Client: The target is an ANTAR domain-containing protein from Amycolatopsis.

Target sequence: MSETTLSPAASSGSPDPTDDVVAMRDRLRFYRSRAEQLQYALDHRLPIEQAKGILAERYQIDIDAAFELLRSFCRNNNMKIHDVARTLVVQPSEGDRRISC

Starting antibody Fv: VH: EVQLVESGGNLVQPGGSLRLSCEVSGFTVSDYAMSWVRQAPGQGLEWLSIIYKRGSTDYAESVKDRFTISRPDSKNTLYLQMNSLRAEDTGTYFCAREDEEYYGILDVWGQGTTVTVSS VL: DIQMTQSPSSLSASVGDRVTITCQASQDISNDLNWYQQKPGKAPKLLIYGAKFLQTGVSSKFSGSGSGTHFTLTISSLQPEDIATYYCQQDDAGPTSFGGGTKVEIK

Consultant: Nothing here is measured in a lab: every structure and every effect is a computational prediction.

Client: Numbering sequentially along each chain, what does VH S56D + VL G50R do?

Consultant: It ranks worse, so the starting design remains the template. VH Ser56 hydrogen-bonds to the target's Glu68, and VL Gly50 grazes the target's Tyr40. The mutant has no reliably modelled binding mode. Aspartate may repel Glu68, or arginine may crowd Tyr40, but the two effects cannot be separated.

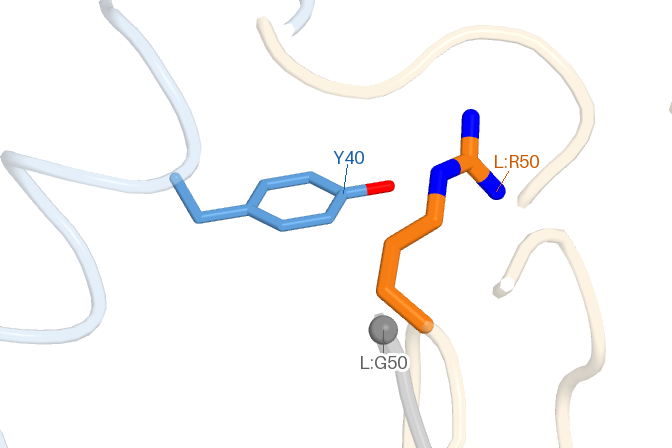
VL G50R beside the target's Tyr40, with the old side chain gray, the new one orange and target residues blue. These views use one predicted model apiece and draw its polar contacts as dashes; the discussion ignores those that don't recur across predictions.

Client: What about VH D99S?

Consultant: Predicted binding is unchanged. Neither aspartate nor serine makes a lasting target contact from this CDR-H3 position, so the charge seems dispensable. The template stays.

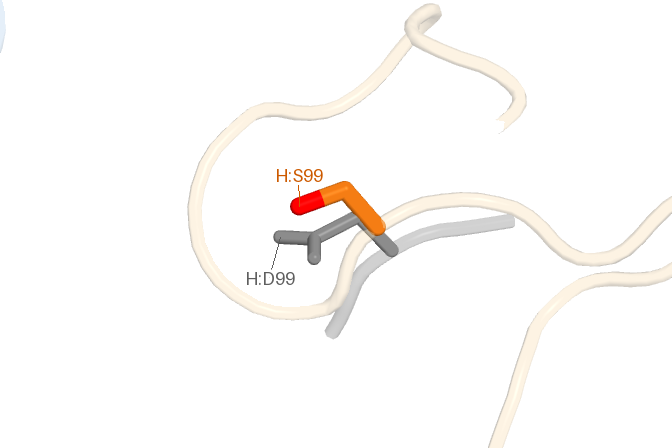
VH D99S, with no target residue near enough to draw.

Client: And VH A33I + VL A93Y?

Consultant: Predicted binding is improved, and this mutant becomes the template. In CDR-H1, VH Ala33 only brushes the target's Arg71, whereas isoleucine packs against its Phe67. In CDR-L3, VL Ala93 meets only Lys80 of a target loop, while tyrosine also covers Asn78 and Met79. Nearby, VL Asp32 gains a hydrogen bond to the target's Tyr40, and VH Asp58 loses one to its Ser72. Both larger side chains plausibly bury more surface, though neither can be credited alone.

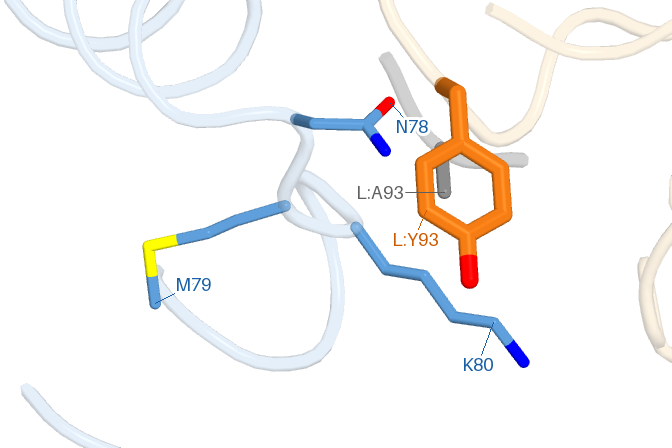
VL A93Y with the target's Asn78, Met79 and Lys80.

Client: How does VH E101D + VL Y93E fare?

Consultant: It ranks about the same and is not kept. The shorter acid at VH 101 preserves the salt bridge to the target's Arg45, trading side-chain packing for a backbone hydrogen bond. VL Glu93 lies against the same three loop residues as tyrosine, suggesting that a ring is not essential there. VL Asp91 gains a salt bridge to the target's Arg71, while VL Ser30 loses a hydrogen bond to its Lys80.

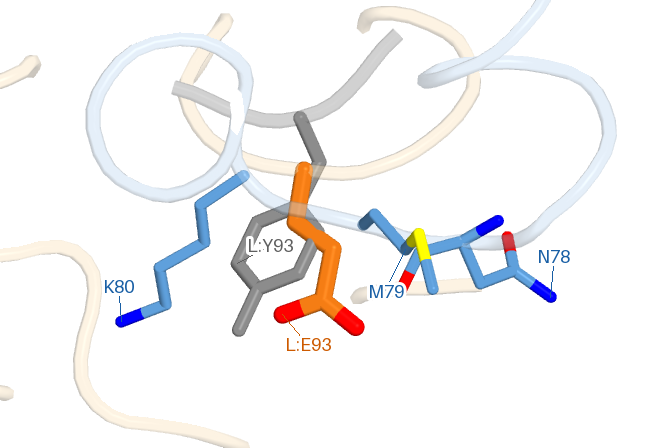
VL Y93E with the target's Asn78, Met79 and Lys80.

Client: What happens with VL D28N?

Consultant: There is no real change in predicted binding, so the template stands. In CDR-L1, VL Asp28 has only marginal contact with the target's Lys80, and asparagine makes a backbone hydrogen bond to it. VH Glu101 meanwhile stops packing on the target's Arg45. The charge at VL 28 appears to matter little.

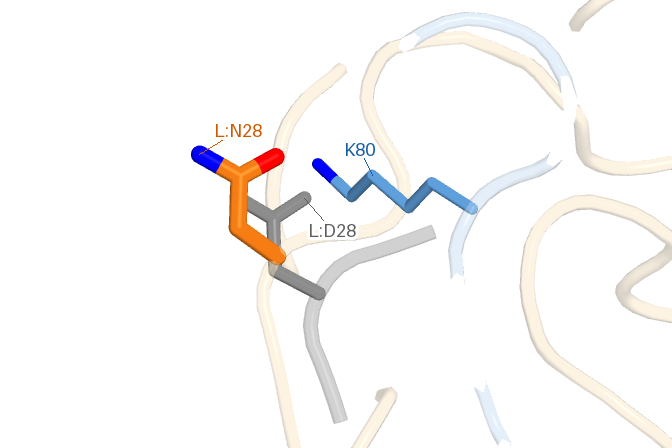
VL D28N beside the target's Lys80.

Client: And VH Y103F?

Consultant: This ranks level with the template, which keeps its tyrosine. VH Tyr103 packs against the target's Ile48 and Phe67 and hydrogen-bonds to its Glu49 and Lys52. Phenylalanine retains that packing without the bonds, so the hydroxyl probably contributes little.

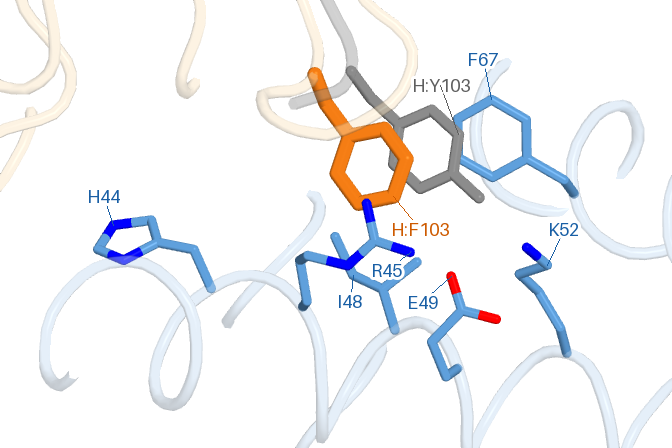
VH Y103F among the target's His44, Arg45, Ile48, Glu49, Lys52 and Phe67.

Client: What does VH Y52K + VL D92Y give?

Consultant: Predicted binding is greatly reduced, and the pair is dropped. In the template, VH Tyr52 of CDR-H2 rests on the target's Phe67, Glu68 and Arg71, and VL Asp92 forms a salt bridge with its Lys80. The mutant cannot be placed on the target with confidence. Lysine removes a broad ring and may bring positive charge near Arg71, while tyrosine may be too bulky at VL 92. Either could be responsible.

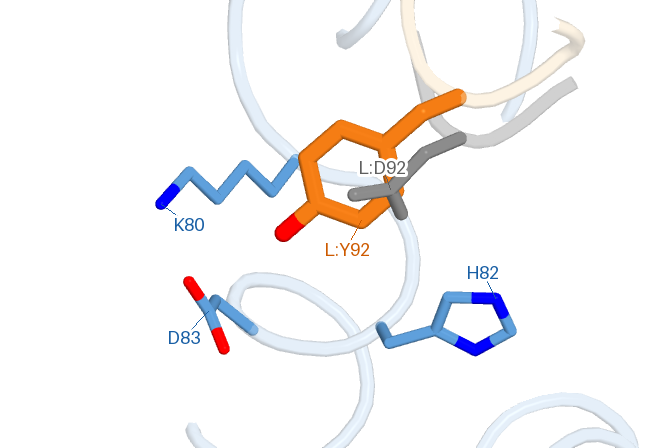
VL D92Y near the target's Lys80, His82 and Asp83.

Client: How about VH Y103P?

Consultant: Predicted binding is essentially unchanged, and so is the template. Proline still meets the target's Phe67 but gives up the Ile48 contact and both hydrogen bonds. Neighbouring VH Tyr102 gains packing on the target's Arg45, which may compensate. Even the ring at VH 103 seems optional.

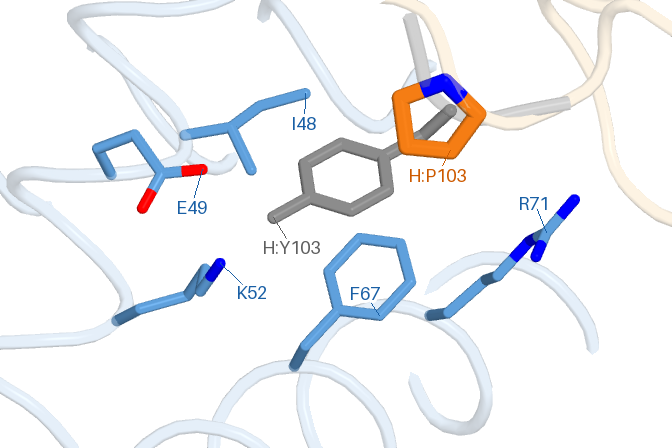
VH Y103P with the target's Ile48, Glu49, Lys52, Phe67 and Arg71.

Client: And VH R54K + VH Y103L?

Consultant: The ranking holds steady, so neither is adopted. Like arginine, VH Lys54 forms a salt bridge with the target's Asp62 and packs on its Asp64 and Glu68, so either base appears to suit this acidic patch. VH Leu103 loses the tyrosine's hydrogen bonds and Ile48 contact, but touches the target's Phe67, Arg71 and Ile81. Contact with Phe67 is common to all these variants at VH 103.

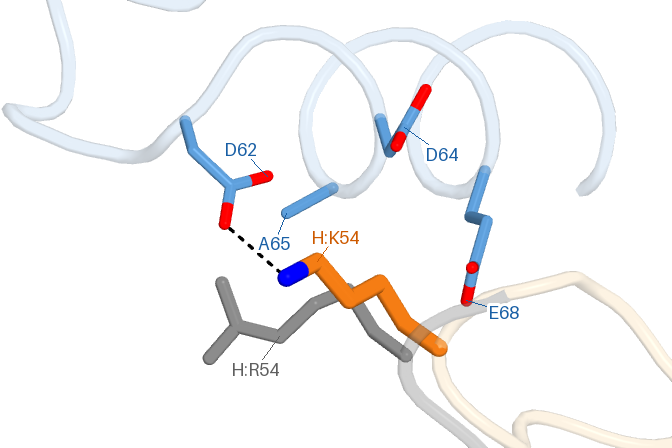
VH R54K facing the target's Asp62, Asp64, Ala65 and Glu68.

Client: What is the effect of VH K53N + VH Y102W?

Consultant: It ranks worse and is set aside. VH Lys53 packs against the target's Asp64, while asparagine scarcely reaches Asp64 or Glu68. VH Trp102 covers the target's Tyr40 and Ala41 just as tyrosine does. Losing a long, positive side chain beside acids is a plausible cause, although a cost from the larger ring cannot be excluded.

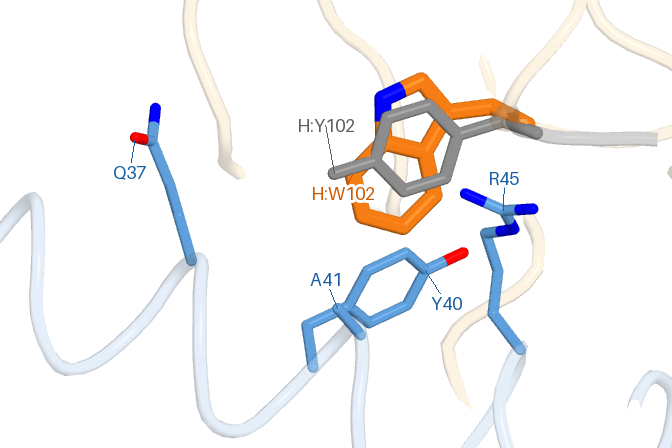
VH Y102W with the target's Gln37, Tyr40, Ala41 and Arg45.

Client: What about VL D92A?

Consultant: This improves predicted binding and gives a new template. The salt bridge and packing between VL Asp92 and the target's Lys80 disappear, as does the hydrogen bond from VL Asp32 to its Tyr40. Instead, the backbone of VL Ala92 hydrogen-bonds to the backbone of the target's Ile81. A small side chain may let CDR-L3 settle closer, in a fit worth more than the salt bridge.

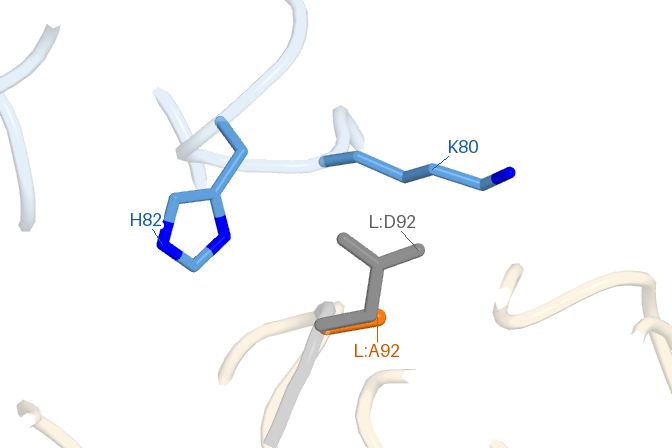
VL D92A near the target's Lys80 and His82.

Client: And VL Y49N + VL A92M?

Consultant: That mutant ranks far worse, leaving the template in place. VL Tyr49, a framework residue, packs on the target's Tyr40 and hydrogen-bonds to its Gln37, while VL Ala92 makes the backbone bond to Ile81. No dependable complex emerges after the mutations. Asparagine may be too short to replace the ring, and methionine, like tyrosine earlier, may overfill VL 92, but neither mutation is tested alone.

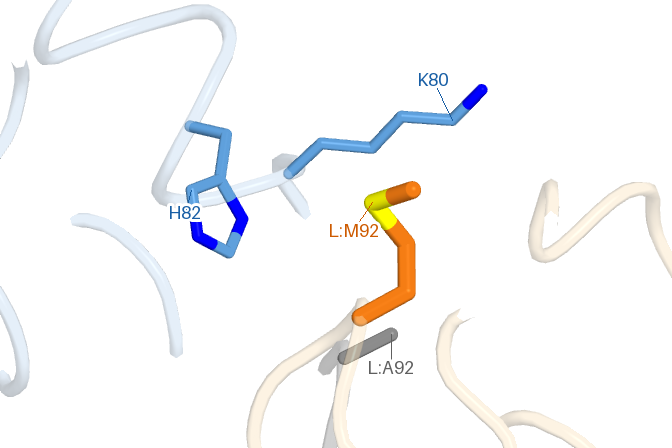
VL A92M near the target's Lys80 and His82.

Client: How does VH G104D + VL G50L compare?

Consultant: Predicted binding is reduced, so both glycines stay. Each makes only glancing contact in the template. VH Asp104 adds a salt bridge to the target's Arg71, and VL Leu50 packs on its Tyr40 and His44. However, VH Tyr102 and VL Tyr49 lose their packing on Tyr40, and VH Tyr52 loses Phe67. The added side chains may displace more useful aromatic contacts, which would also fit the earlier result with arginine at VL 50.

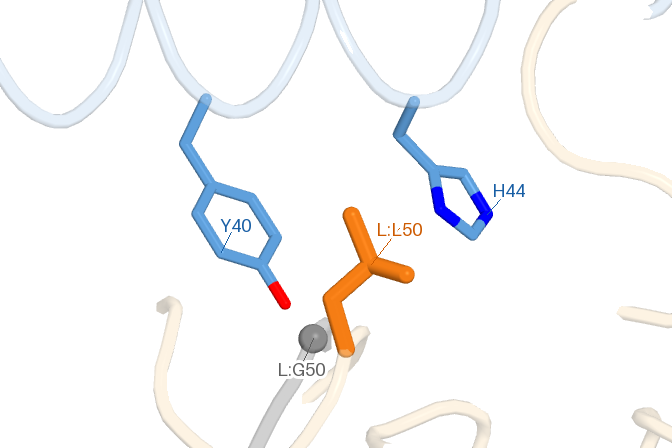
VL G50L beside the target's Tyr40 and His44.

Client: What comes of VH E98Y + VL Y93N?

Consultant: It ranks much worse and is discarded. The template has VH Glu98 in a salt bridge with the target's Arg71, and VL Tyr93 across its Asn78, Met79 and Lys80. The mutant's placement is too uncertain to assign contacts. Since alanine and glutamate are both accommodated at VL 93, replacing the acid at VH 98 with a bulky ring is the likelier cause, though that is an inference.

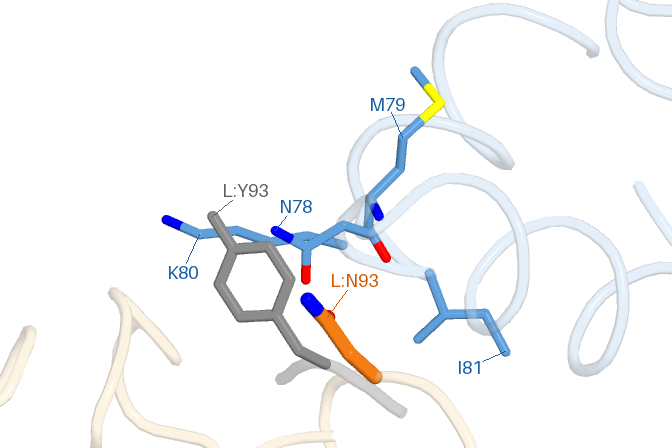
VL Y93N with the target's Asn78, Met79, Lys80 and Ile81.

Client: And VL F53L + VL P95M?

Consultant: Predicted binding is improved, and both are carried forward. In CDR-L2, VL Leu53 packs on the target's Glu36, Gln37 and Tyr40, as phenylalanine does. In CDR-L3, VL Met95 takes over proline's contact with the target's Arg75. Elsewhere, VH Arg54 shifts its packing from the target's Asp62 to Ala65 and gains a salt bridge to Glu68, while VL Tyr49 loses its bond to Gln37. The mutated positions keep the same partners, so the contacts do not clearly explain the gain.

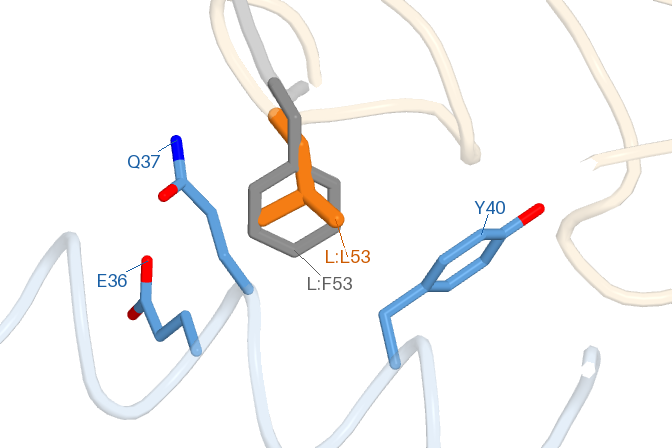
VL F53L against the target's Glu36, Gln37 and Tyr40.

Client: Which design is best overall?

Consultant: That latest template, carrying VH A33I and VL F53L + D92A + A93Y + P95M. It ranks far better than the start, although its predicted interface is only moderately confident.

Final sequence: VH: EVQLVESGGNLVQPGGSLRLSCEVSGFTVSDYIMSWVRQAPGQGLEWLSIIYKRGSTDYAESVKDRFTISRPDSKNTLYLQMNSLRAEDTGTYFCAREDEEYYGILDVWGQGTTVTVSS VL: DIQMTQSPSSLSASVGDRVTITCQASQDISNDLNWYQQKPGKAPKLLIYGAKLLQTGVSSKFSGSGSGTHFTLTISSLQPEDIATYYCQQDAYGMTSFGGGTKVEIK

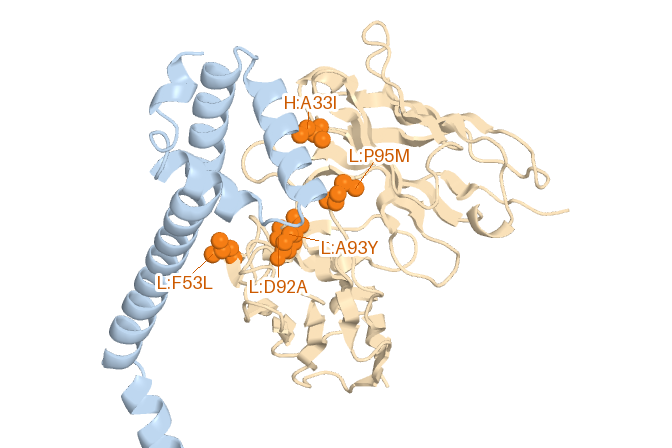
The whole final complex, with the target pale blue, the antibody pale orange and side chains that differ from the start as orange spheres.

Client: What does this target want from a binder?

Consultant: The predictions favor hydrophobic cover for two aromatic residues on the target's helices: Phe67, met by VH Ile33, Tyr52 and Tyr103, and Tyr40, met by VH Tyr102, VL Tyr49 and VL Leu53. VH 103 is permissive, accepting phenylalanine, leucine or proline.

They also favor complementary charges, with bases at VH 53 and 54 facing the target's Asp64 and Glu68, and acids at VH 58, 98 and 101 facing its Arg75, Arg71 and Arg45, respectively. At the target's loop, they favor a small VL 92 whose backbone can pair with Ile81, beside a VL 93 long enough to span Asn78 to Lys80.

The things to avoid, all inferred from paired mutations, are bulk at VL 50 or 92, acids at VH 56 or 104, and loss of the rings at VH 52 and VL 49 or the charges at VH 53 and 98. An extra salt bridge is no guarantee of better predicted binding if the surrounding packing suffers.